A phenylalanine, the site's only aromatic residue, sits among largely nonpolar strands in the target, a VCBS repeat-containing protein from Aliiroseovarius. The binder is a helical miniprotein of 66 residues.

Target: MSRFQIVKPVLSASLIGGIASALVMGSAGLSQEGTGQGYGANRSAAFAPALAAYEAELAQDCAAFEKGELHIAPGGLQSVADFNGDGITDPVLDTGVYSCSSMASFNRGTGGRVITVFVSDQTAEQGYQRFEFLGEGKVIVSLGDRAILLLAQHGSGCGRSGAEICFGAYSWSEGAFISLGGEVTPVR

Starting binder: MKSFKERVEDLREALKKYEENPTEETKDDLLYAAIKVAFFYLMYEDEISKEDLEDAEEIFKKLKNI

Folding the sequences together gives this model.
């Protein structure tokens, strides 16, 4: 019996409770004359508001703990997949590029760091739904008209000891990511 | 442990089998072979020669067009 595990979307609490969040959406989207520096150099104009909202939430979470300051390293974003097949690229963000000056384990869980996938969704406030995974790294594998998210995970993420490395492979089906299997591939 | 080159050859064989007989089983075998190459790349990128990496990239381009 093949049972796929559904990865549910993540909703921000500030989006649920904040009227002010709606006011940010309308005014920031037109500057294409940006300098193209750092990780933002290749961002599409359509994705920029969703990324900005996400980073604002991270900065708020960081600042809420001992007035931390959020730092952003380059290179965490891949924008080459179209998971839901709507012709709009679905960015994948390795949040390991974010660090908080007041927290050593910012945006991490037992099974690794957060990998956030933004899947295009015209009904979402910023045009994207968020899906969060725990992992140590990511690669996207294209197989025909399908993109497959491959995550390197600690063994605890796939029913093994934490010292073992395993893969999780995920594809999009009918509004959610489903697991294609997560069996450990021996490294040795 | 299989080398990167051996994993790429396994992937190449799985692709050939899928192209000759496209079934869910051959597609799953192809996916698994691709995952094993991608895993080695993810973990041991700095141990892969430029030539071997280029061979793998050529196959992954073909996988996109399946």

All structures and binding outcomes here are computed, not measured. Each candidate is compared with the baseline, the best design so far. Residues belong to the binder unless attributed to the target.

The starting binder has no reliable placement, so its contacts are unknown. What does F39I+F60V, in helices 2 and 3, do to predicted affinity?

Result: It reduces it. Both aromatic rings give way to smaller branched side chains, but with the candidate also unplaced, the cause is unclear.

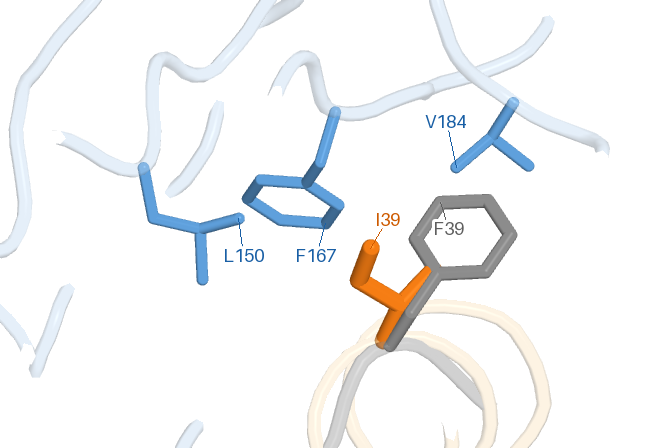
F39I near target L150 and F167, with the old binder overlaid on the new pose; old side chains are gray, new ones orange and target residues blue. In every panel, a dashed line is a polar contact in that particular model; the text follows the consensus of the predictions, so the two can differ.

Does Y44R+F60Y, again in helices 2 and 3, gain or lose predicted affinity?

Result: Neither; it is about unchanged. The added charge and hydroxyl yield no dependable pose, and the baseline stays.

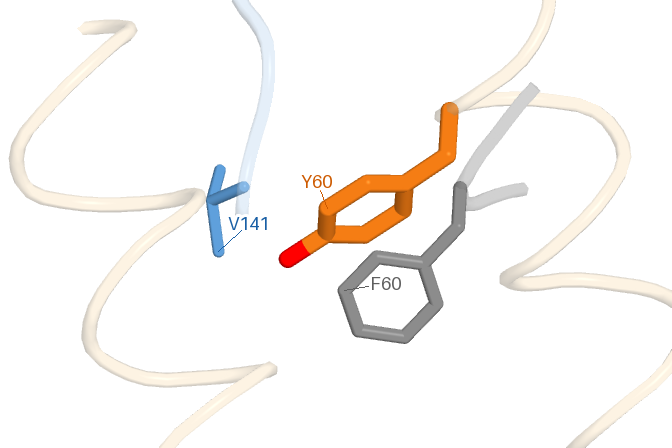
F60Y near target V141.

If I35Q+N65D, in the same two helices, were the only difference from the baseline, would predicted binding remain the same?

Result: No, it would decrease. Losing a nonpolar side chain or adding an acid could be responsible, but there are no trustworthy contacts to consult.

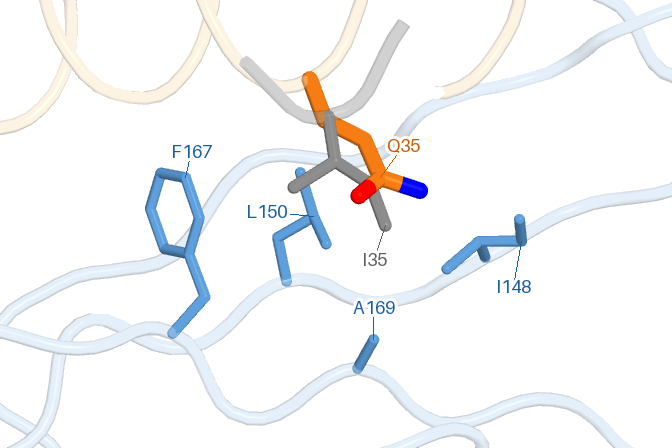
I35Q near target I148, L150, F167 and A169.

How would you describe the predicted impact of Y32W+I35E, both in helix 2, on binding?

Result: Negative, most likely. Placement remains uncertain. This second polar replacement of I35 suggests that the position prefers a nonpolar residue, though neither was tested alone.

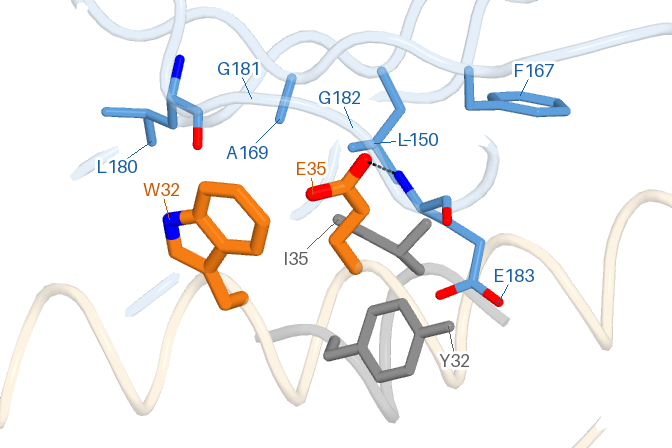
Y32W+I35E near target L150, F167, A169 and L180.

Should K27Y, which replaces a helix 2 lysine with no known contacts, be considered a downgrade in predicted binding?

Result: No, an upgrade, and it becomes the baseline. The binder now has a credible pose, with Y27 against target L143. An aromatic ring probably covers this loop-adjacent leucine better than a flexible, charged lysine can.

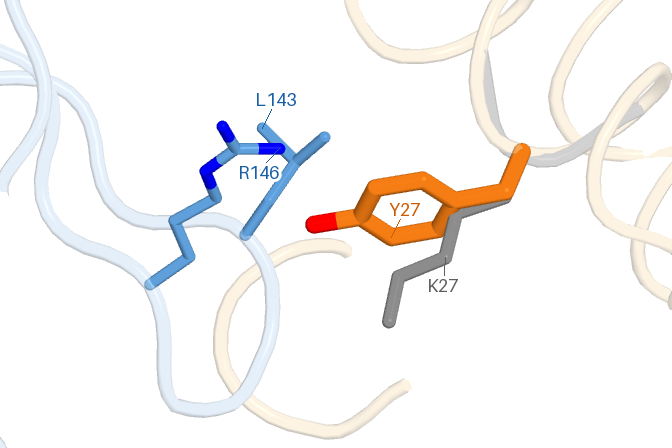
K27Y near target L143 and R146, with the old binder overlaid on the new pose.

I35 rests on target A169, while K61 in helix 3 makes no lasting contact. What does I35G+K61R do to predicted affinity?

Result: It reduces it sharply, and the pose becomes unreliable. Glycine removes a nonpolar contact and can loosen a helix, making it a likelier culprit than the conservative K61R.

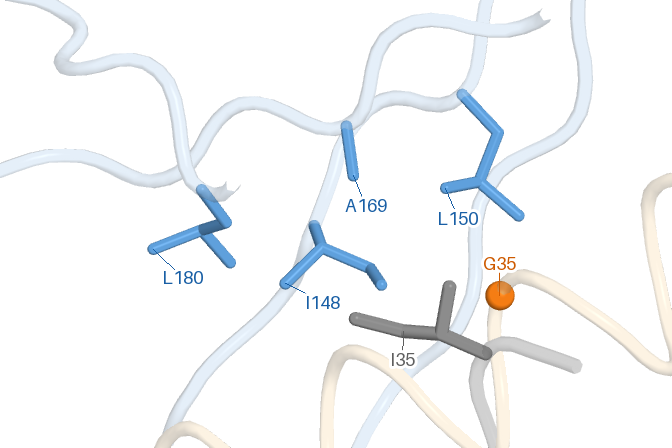
I35G near target I148, L150, A169 and L180.

In helix 3, F60 lies against target V141, and K64 grazes target S142 and G144. Does F60I+K64L gain or lose predicted affinity?

Result: It loses a great deal, along with any dependable placement. Removing the ring may weaken the interface or the binder's own core, but the lysine's loss could also matter.

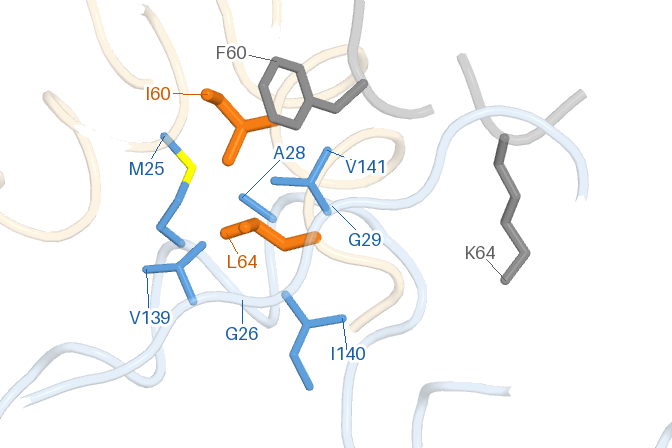
F60I+K64L overlaid on the earlier pose, near target V139, I140 and V141.

Y44 just brushes target T185, as K64 does target S142 and G144. With Y44D+K64Q as the only difference, would predicted binding remain the same?

Result: No, it would decrease. The binder repositions, D44 loses touch with the target, and Q64 keeps the lysine's faint contacts. Such small differences explain little.

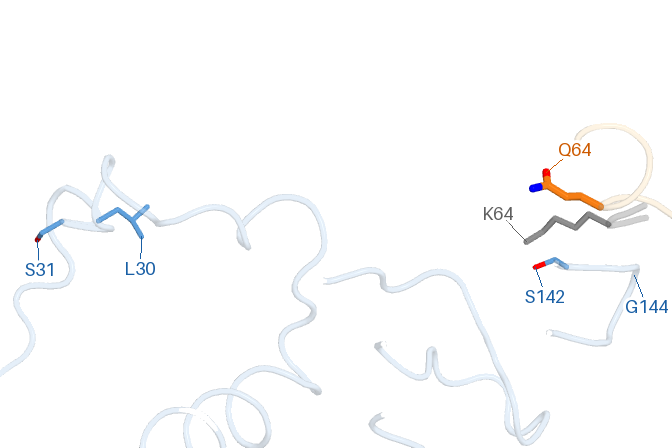
K64Q near target S142 and G144.

A34 in helix 2 only skims target L143, and K61 has no regular partner. How would you describe the predicted impact of A34L+K61E?

Result: Positive, most likely, and both are carried forward. L34 settles against target V141 and L143, while E61 stays unengaged. The binder shifts, and F60 leaves target V141. Leucine plausibly fills space that alanine left empty, although the charge reversal may contribute.

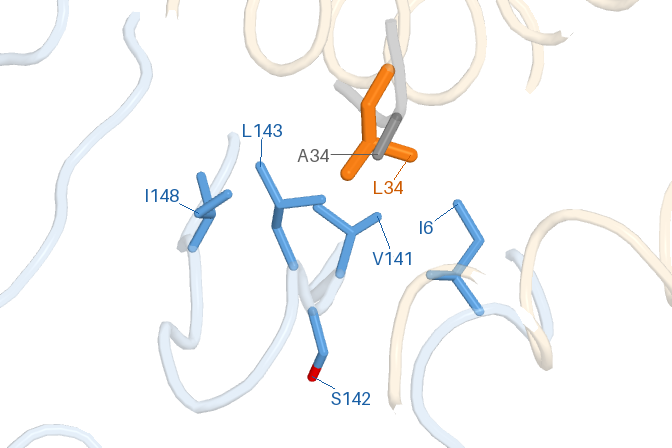
A34L near target V141, L143 and I148.

L42 in helix 2 nestles among target G137, K138, V139, L150, L151 and A152; E57 in helix 3 has no stable contact. Is L42Q+E57Y a predicted downgrade?

Result: Yes, a large one, leaving no convincing pose. A polar amide probably suits this largely nonpolar patch poorly, though E57Y cannot be excluded.

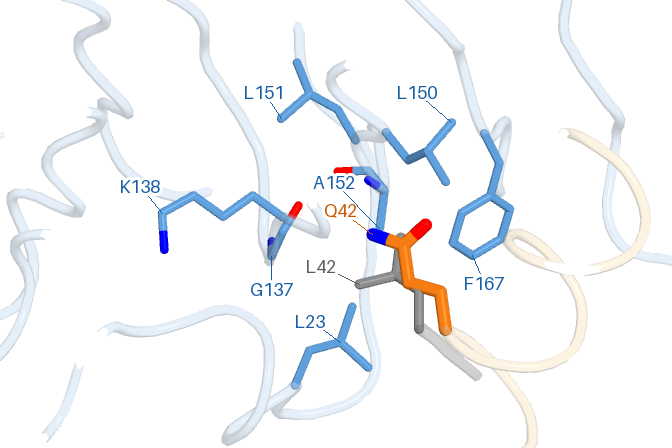
L42Q near target G137, K138, L150 and A152.

L30 in helix 2 leans on target L143, and K64 still grazes target S142 and G144. What does L30P+K64L do to predicted affinity?

Result: It reduces it. In an altered pose, P30 keeps target L143 and L64 meets target V141. Y27 gains target R146 and a hydrogen bond to the target L143 backbone, and Y44 bonds to the target P186 backbone. However, L34 loses target L143, and L42 loses target K138 and L150. Proline may distort the helix, costing more than the new contacts repay.

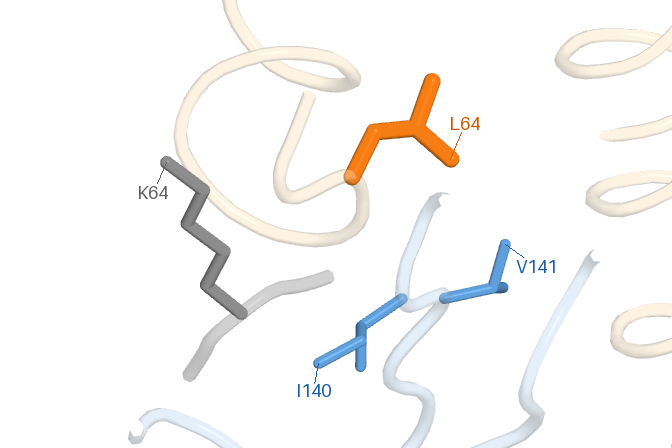
K64L near target I140 and V141, with the old binder overlaid on the new pose.

Neither E45 in helix 2 nor E57 in helix 3 touches the target consistently. Does E45V+E57N gain or lose predicted affinity?

Result: Neither, and the baseline stays. The binder moves, but both new residues remain unengaged, which may explain why removing two acids matters little.

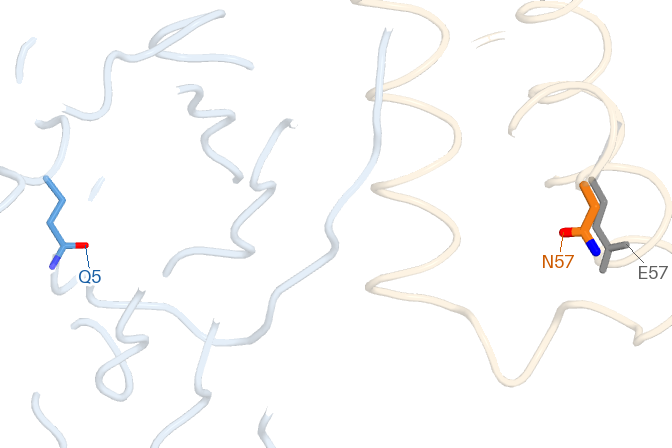
E57N near target Q5.

L30 lies against target L143, and Y44 now against target R188. With L30E+Y44Q as the only difference, would predicted binding remain the same?

Result: No, it would fall steeply, with no reliable pose. Placing a charge beside the target leucine and removing the ring beside the arginine could both be costly.

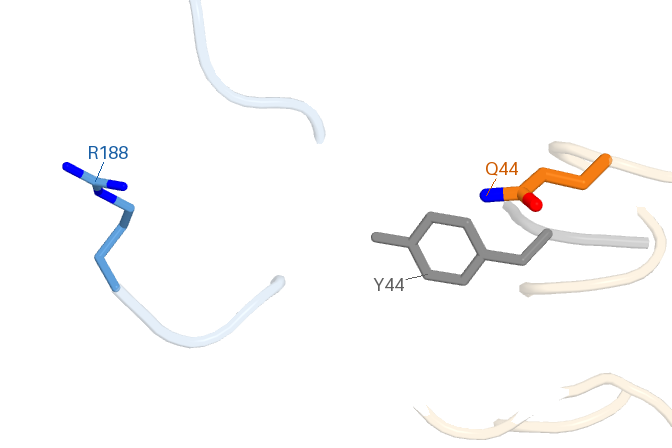
Y44Q near target R188.

M43 in helix 2 has no lasting contact. L63 in helix 3 touches target L143 and forms a backbone-to-backbone hydrogen bond with target G144. How would you describe the predicted impact of M43R+L63V?

Result: Positive, most likely, and both join the baseline. R43 lies against target F167, V63 keeps both of the leucine's interactions, and a shift brings A38 onto target V141. Arginine's long chain and flat, charged tip suit an aromatic neighbor, a plausible but unisolated source of the gain.

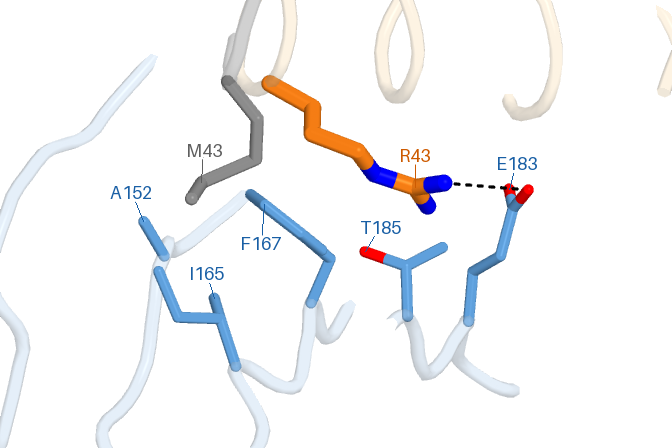
M43R near target I165, F167, E183 and T185.

I35 now contacts target A169 and L180, while V63 holds target L143 and G144. Is I35L+V63H a predicted downgrade?

Result: Yes, a severe one, and the placement becomes uncertain. Position 35 may need isoleucine's shape as well as its nonpolar character, or histidine may fit poorly beside the target loop.

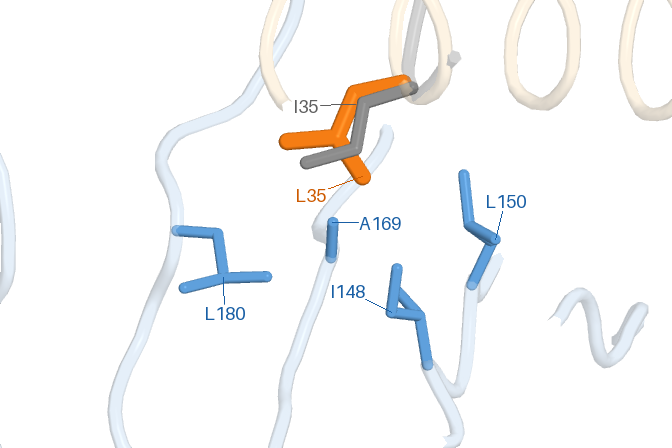
I35L overlaid on the earlier pose, near target I148, L150, A169 and L180.

Y41 in helix 2 rests against target L30 and target V139. What does Y41T do to predicted affinity?

Result: It leaves it about the same, so Y41 stays. T41 makes no regular contact and V63 loses target L143, while R43 gains a hydrogen bond to target T185. The tyrosine's contacts appear dispensable, or the new bond compensates.

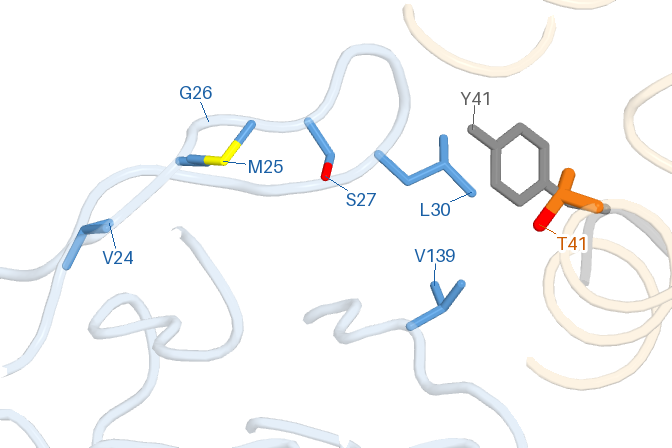
Y41T near target S27, L30 and V139.

K17 in helix 1 has no steady partner, and A38 in helix 2 touches target V141 and L150. Does K17R+A38G gain or lose predicted affinity?

Result: It gains, and both are kept. R17 remains unengaged, and G38 only skims target V139 and L150. As the binder shifts, K36 loses its salt bridge to target E183 and V63 leaves target L143. These losses do not explain the gain; perhaps glycine lets the helix sit more comfortably against the strands.

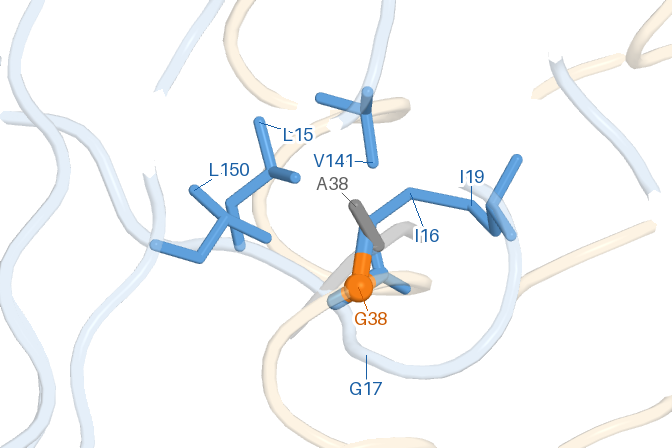
A38G near target V141 and L150.

F39 spreads over target L150, F167, G168, A169, G182 and E183. L42 touches target F167, G137 through V139, and L150 through A152. With F39I+L42E as the only difference, would predicted binding remain the same?

Result: No, it would drop greatly. I39 retains only target F167, and E42 only target G137, V139 and F167. The binder shifts, I35 leaves target A169 and L180, and R7 loses its salt bridge to target E183. Shrinking the ring and charging the leucine's position probably undermine the nonpolar center together.

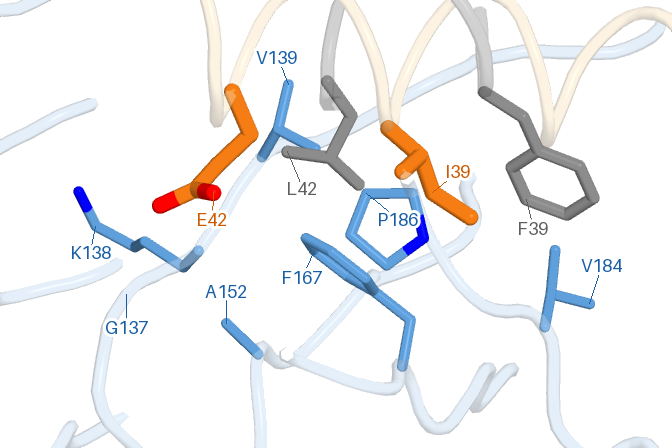
F39I+L42E near target G137, V139, A152 and F167.

The best design overall carries K17R+K27Y+A34L+A38G+M43R+K61E+L63V. It is predicted to bind far better than the start, with a confidently modelled interface.

Final binder: MKSFKERVEDLREALKRYEENPTEETYDDLLYALIKVGFFYLRYEDEISKEDLEDAEEIFEKVKNI

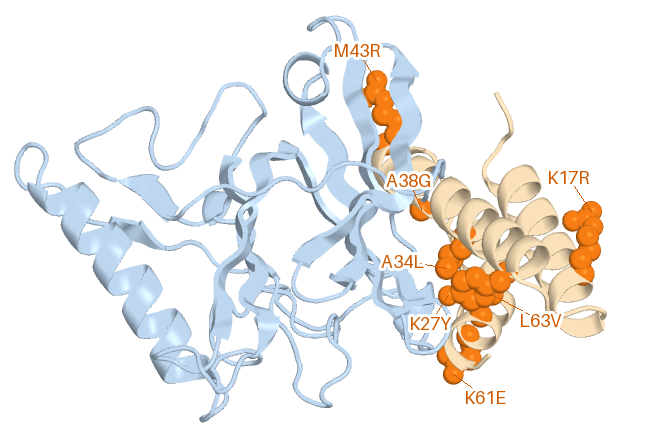
The final complex, with the target pale blue, the binder pale orange and side chains that differ from the start as orange spheres.

The predictions favor a binder that lays a nonpolar face of helix 2 across the target's strands. At its center, they favor an aromatic ring at 39 and leucine at 42, both reaching target L150 and F167, and isoleucine at 35 against target A169 and L180. Target L143 is best covered by tyrosine at 27 and aliphatic side chains at 30, 31, 34 and 66. Only K27Y improves the prediction in isolation, so the other preferences are less certain.

Position 38 can be very small, while arginine at 43 suits target I165 and F167. Around the edge, R7 and E47 form salt bridges with target E183 and R188 respectively, Y44 rests on that same arginine, and the V63 backbone bonds to target G144.

The predictions discourage polar or acidic residues at 30, 35 and 42, a smaller side chain at 39, and proline in helix 2. Replacing I35 even with leucine, or replacing K64, also calls for caution, since every candidate that does so is predicted to bind less well.